# Nanobody mutations at the surface of an Imm33 protein

A strand valine, offering both its nonpolar side chain and its backbone to a binder, marks this site on a bacterial Imm33 domain-containing immunity protein. All structures and outcomes here are computed predictions, untested by experiment.

Target sequence: MFGFKNKKKYKIPGDKIRKLIDSNEGCIATDRITIDGCKVGFMYREVPSPSNPDSGWRFMSGDEDDDYMNNPENHSVYQVNTICNYDTEIIQFLDAPTGTAFIRDQTGKLVLDEDWESPED

Starting nanobody: EVQLVESGGGLVQPGRSLTLSCAASGFTISSNAMGWYRQAPGKQRELVAAILDDEPNYADSVKGRFTISRDNAKNSIYLQMNSLRPEDTALYYCAILKHIEDDDSDRLFALYWGQGTQVTVSS

Numbering is sequential along each chain and follows no antibody scheme. The binder's CDR3 lies across that valine, target V77, while CDR1 meets target P72 and E73, and CDR2 meets target F2 and F4. Each mutant is built on the working design, the best so far, and compared with it.

## G26A and N57R

Set against the starting design, the G26A/N57R mutant has inferior predicted binding and is dropped. Binder G26 in CDR1 grazes target N70, and N57 in CDR2 rests against target F2. The mutant cannot be placed reliably, so neither mutation can be singled out.

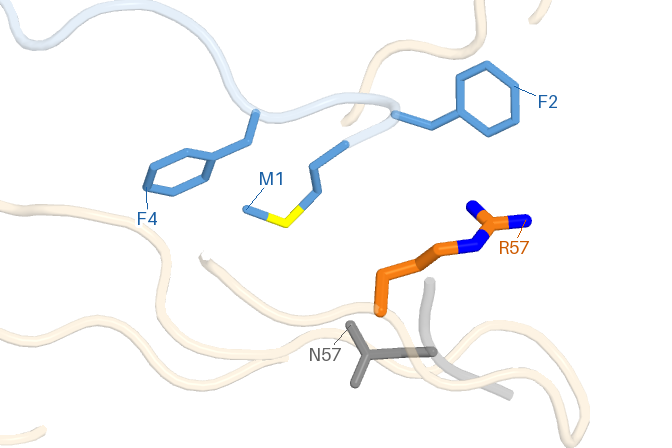
N57R beside target M1, F2 and F4, with the old side chain gray, the new one orange and target residues blue. Each close-up shows one of several predicted models, with close polar atoms joined by dashes; the description keeps to bonds found in a majority of the models.

## D106T and F109W

D106T with F109W amounts to a predicted downgrade and is not kept. In CDR3, D106 only brushes target F2 and G3, whereas F109 sits among target I28, N52, D54 and V77. The larger tryptophan may not fit there, but the mutant's pose is uncertain and D106T could also contribute.

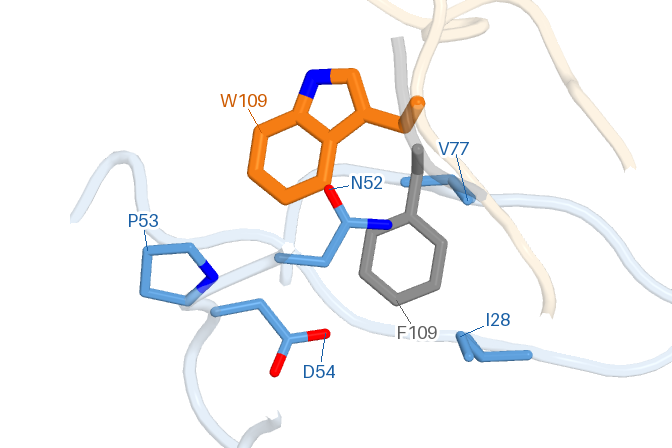
F109W among target I28, N52, D54 and V77.

## I100F

The I100F mutant is predicted to bind better and becomes the working design. Phenylalanine keeps this CDR3 position's packing against target V77 and Y78 and adds target G26. Glycine leaves the backbone exposed, which plausibly suits a flat ring. Binder R45, H99 and E101 also gain contacts with target S51, F4 and S76, respectively.

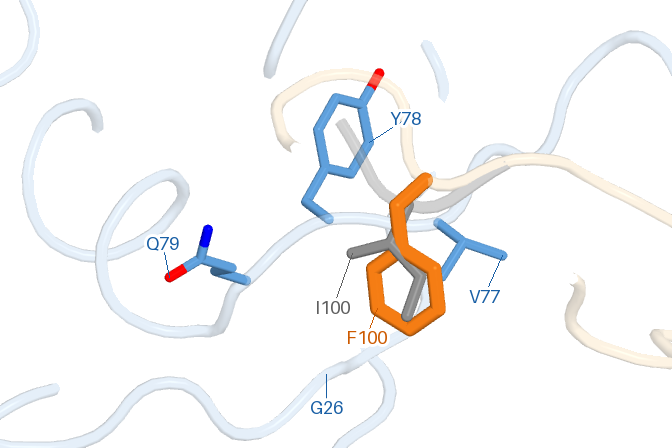
I100F beside target G26, V77, Y78 and Q79.

## K98Y

Compared with the working design, K98Y shows far inferior modelled binding and is rejected. K98 in CDR3 hydrogen-bonds to the backbone of target P72 and lies against target V77. The mutant has no dependable pose, suggesting that a rigid ring cannot replace lysine's flexible, amine-tipped chain.

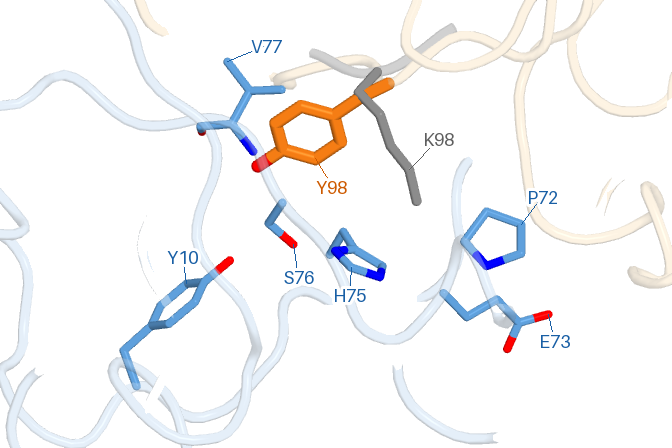
K98Y laid onto the earlier pose, near target P72, H75 and V77.

## D102Y and A110V

D102Y with A110V is a large predicted downgrade, and the pair is discarded. In CDR3, D102 touches target Y78 and Q79 and hydrogen-bonds to target T82 and the Q79 backbone. The backbone of binder A110 bonds to target N52. Both mutations add bulk, but without a reliable new pose the loss cannot be assigned to either.

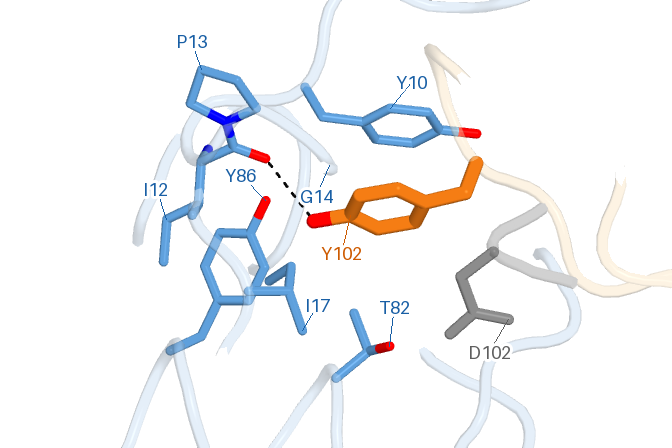
D102Y near target Y10, I17, T82 and Y86.

## F100R

The F100R mutant is expected to bind far worse, so phenylalanine stays. Its ring covers target G26, V77 and Y78, whereas arginine yields no trustworthy placement. A charged group is probably costly to bury on this largely nonpolar patch.

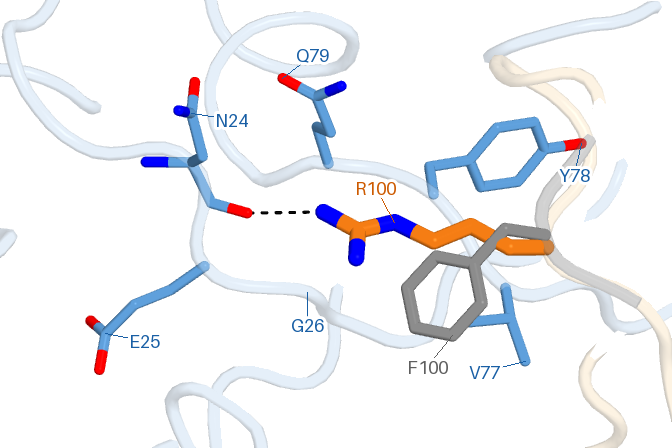
F100R beside target G26, V77 and Y78.

## R107N

Against the working design, computed binding of R107N is far inferior, and arginine is retained. R107 in CDR3 only skims target N24 and Q79, yet the mutant lacks a well-defined pose. Such light contacts do not explain the loss.

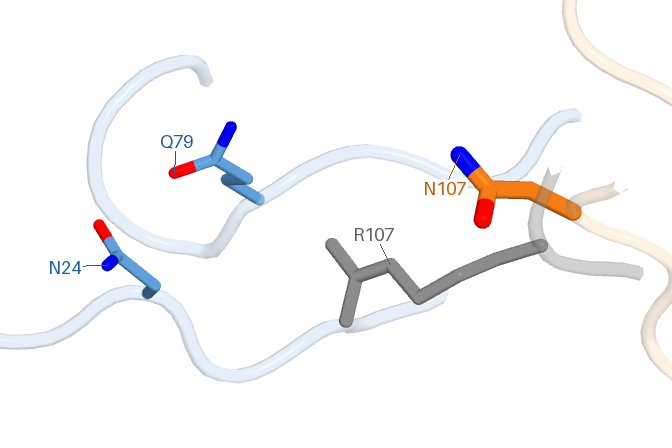
R107N laid onto the earlier pose, near target N24 and Q79.

## K98D

K98D counts as a predicted downgrade and is set aside. Lysine's contacts with target P72 and V77 give way to a different pose, in which aspartate touches target Y78 and bonds to the target Q79 backbone. A carboxylate cannot donate a hydrogen bond to a backbone carbonyl, which may explain the rearrangement.

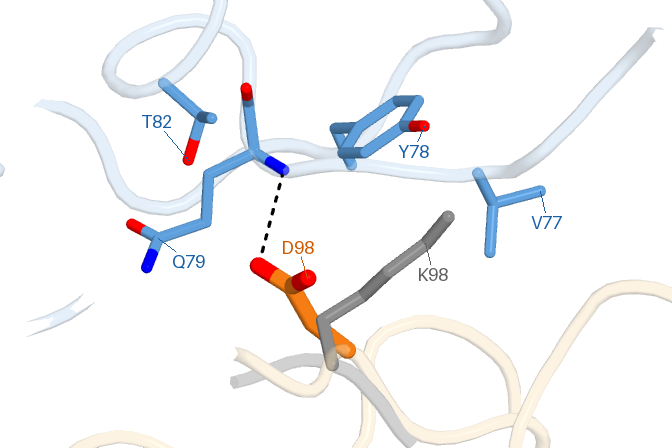
K98D near target V77, Y78, Q79 and T82, with the old binder laid onto the new pose.

## L52Y

The L52Y mutant is predicted to bind better and is carried forward. Both leucine and tyrosine at this CDR2 position rest against target F4, so the contacts alone do not account for the gain.

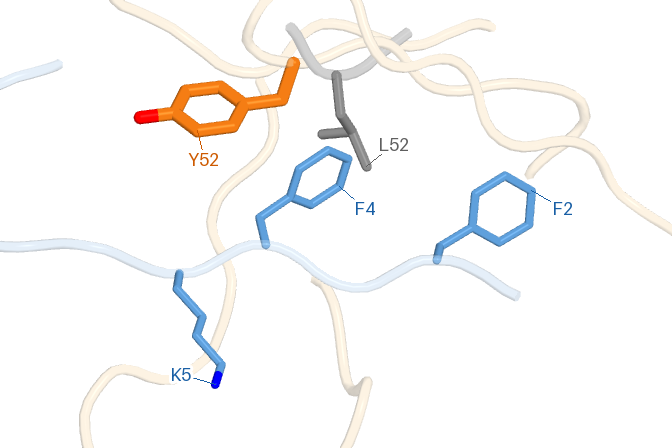
L52Y beside target F2, F4 and K5.

## D106V

Relative to the working design, D106V has far inferior predicted binding and is dropped. Binder D106 makes only glancing contact with target M1, F2 and G3, and the mutant's placement is unresolved. Valine, like the threonine tried earlier, branches near the backbone and might distort CDR3, although the contacts do not establish this.

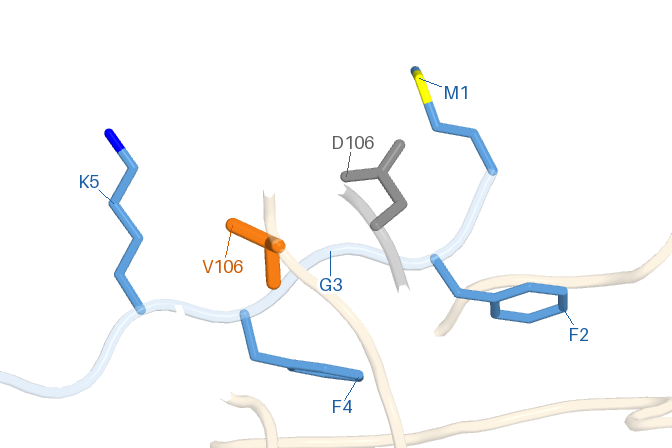
D106V laid onto the earlier pose, near target M1, F2 and G3.

## S31L and E101W

S31L with E101W represents a large downgrade in modelled binding and is rejected. In CDR1, leucine still touches target E73 but loses serine's hydrogen bond to it. In CDR3, tryptophan keeps the backbone pairing with target V77 and reaches target G14, I17 and T82, but gives up glutamate's hydrogen bonds to target N6 and Y10. The pose shifts, and binder D102 leaves target Y78. The added packing apparently fails to offset these losses.

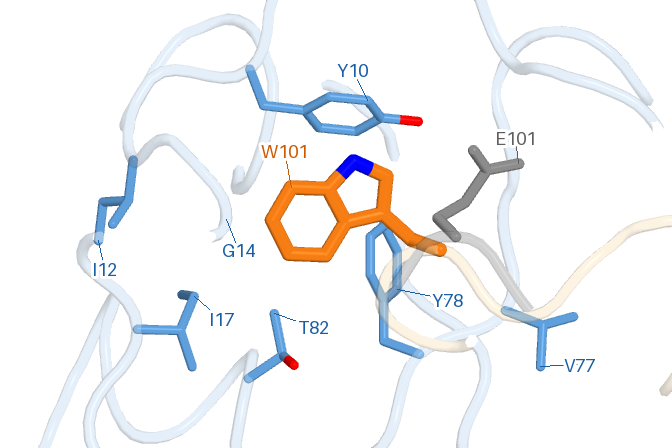
E101W among target Y10, G14, I17, V77, Y78 and T82.

## L97I and D102Y

The L97I/D102Y mutant is expected to bind better and becomes the working design. CDR3 position 97 has no persistent target contact before or after. Binder Y102 trades aspartate's bonds with target Q79 and T82 for bonds with target Y86 and the I12 backbone, while its ring settles among target Y10, G14, I17, Y78 and T82. This pocket seems suited to a ring with a polar tip. The result casts suspicion on A110V in the earlier pairing, although the backgrounds differ and neither mutant isolates D102Y.

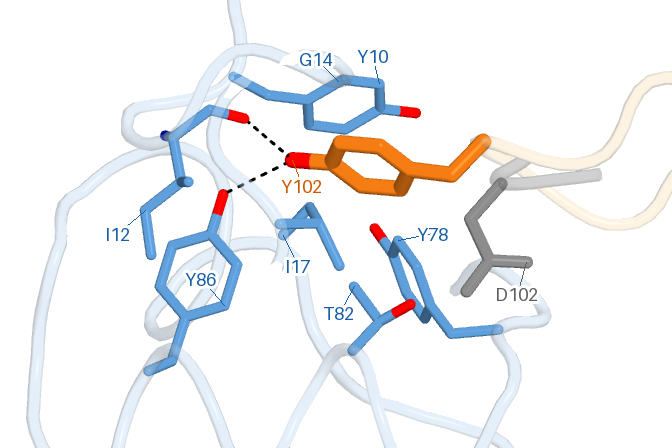
D102Y among target Y10, I12, G14, I17, Y78, T82 and Y86.

## K98S and F100T

Set against the working design, K98S/F100T is far inferior in predicted binding and is discarded. Binder K98 bonds to the backbone of target P72 and H75, and F100 covers target G26, V77 and Y78. In the mutant's different pose, S98 only brushes target V77, Y78 and Q79, and T100 grazes target Y78 and T82. Both replacements may be too short to maintain the original contacts.

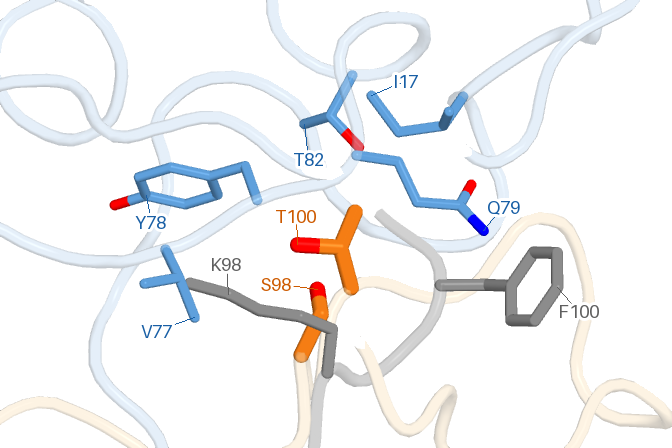
K98S and F100T near target V77, Y78, Q79 and T82, with the old binder laid onto the new pose.

## F100N and E101F

F100N with E101F is a severe predicted downgrade and is not kept. Binder N100 makes no lasting contact in place of the ring's packing. F101 moves to target F4, K5 and N6, losing glutamate's bond to target Y10 and the backbone pairing with target V77. As the pose shifts, binder K98, F109 and L111 lose contact with target V77, D54 and P72, respectively, suggesting that the original pair helps position the whole loop.

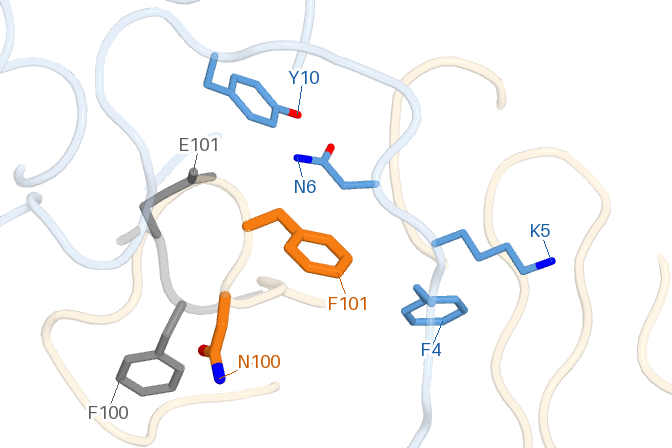
F100N and E101F with target F4, K5, N6 and Y10, the old binder laid onto the new pose.

## K98I

The K98I mutant is computed to bind far worse, so lysine remains. Isoleucine is nonpolar and cannot reproduce lysine's hydrogen bonds to the backbone of target P72 and H75. No reliable pose emerges, which suggests that hydrophobic character beside target V77 is not enough.

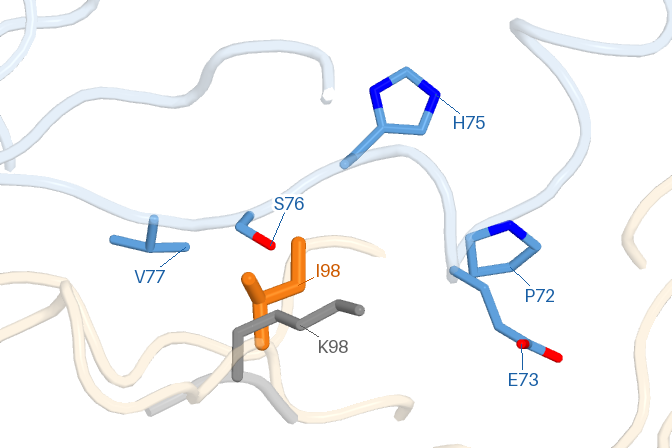
K98I laid onto the earlier pose, near target P72, H75 and V77.

## N32L and Y112H

Compared with the working design, N32L/Y112H has superior predicted binding and is adopted. In CDR1, leucine turns a light touch on target P72 and E73 into steady packing, although binder S31 stops packing against target E73. In CDR3, Y112 grazes target M69 and P72, whereas histidine has no regular contact. Leucine against the nonpolar proline ring is a plausible source of the gain, but the mutations are not tested separately.

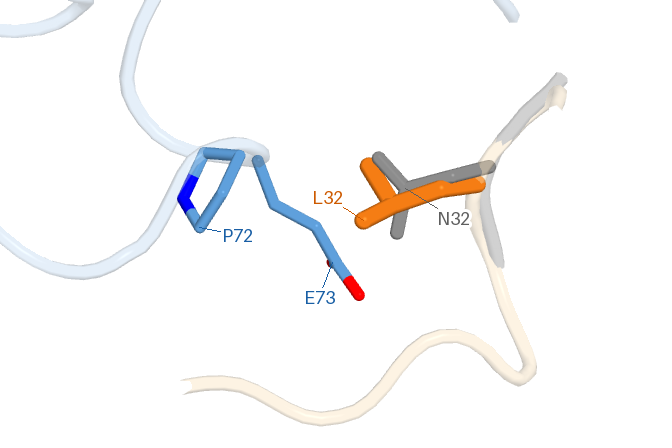
N32L beside target P72 and E73.

## Y52A

Y52A is neutral for predicted binding, and the working design keeps tyrosine. Alanine still contacts target F4, so a ring appears unnecessary here. The earlier gain may reflect the removal of leucine, or the intervening mutations may have made this position less important.

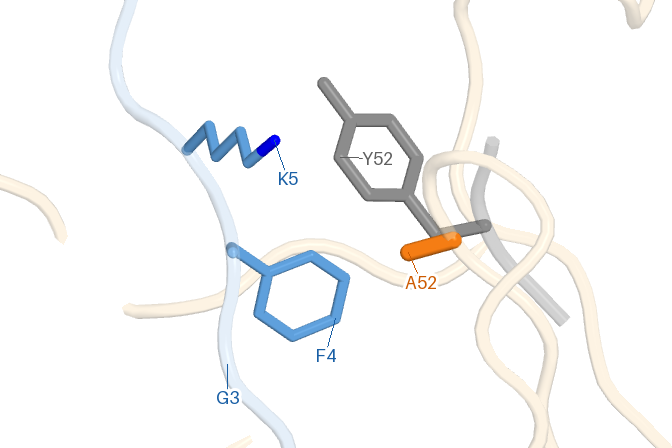
Y52A beside target G3, F4 and K5.

## The final design and the target's preferences

The best design overall carries N32L, L52Y, L97I, I100F, D102Y and Y112H. It is predicted to bind far better than the starting nanobody, with a confidently modelled interface.

Final sequence: EVQLVESGGGLVQPGRSLTLSCAASGFTISSLAMGWYRQAPGKQRELVAAIYDDEPNYADSVKGRFTISRDNAKNSIYLQMNSLRPEDTALYYCAIIKHFEYDDSDRLFALHWGQGTQVTVSS

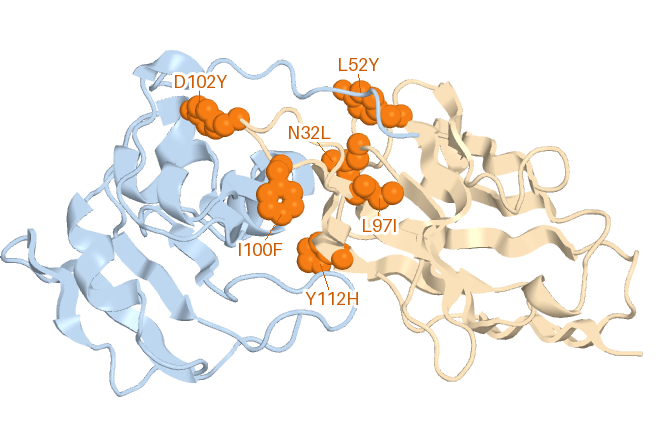
The final complex, with the target pale blue, the binder pale orange and side chains that differ from the start as orange spheres.

The predictions favor an interface carried by CDR3 around target V77 and Y78. They prefer lysine at binder position 98, bonding to the backbone of target P72 and H75, and a nonpolar ring at 100 over target G26. Glutamate at 101 supplies hydrogen bonds to target N6 and Y10, and tyrosine at 102 fills the pocket leading to target Y86, though the evidence for both comes from paired mutations.

Around this core, the favored design places nonpolar L32 against target P72 and aromatic F109 against target I28 and V77, and keeps a small residue at 110. Binder position 52 accepts tyrosine or alanine. The predictions disfavor replacing K98, putting polar or charged side chains at 100, and probably aromatic ones at 101. They also favor retaining binder D106 and R107, where substitutions are costly despite little direct contact with the target.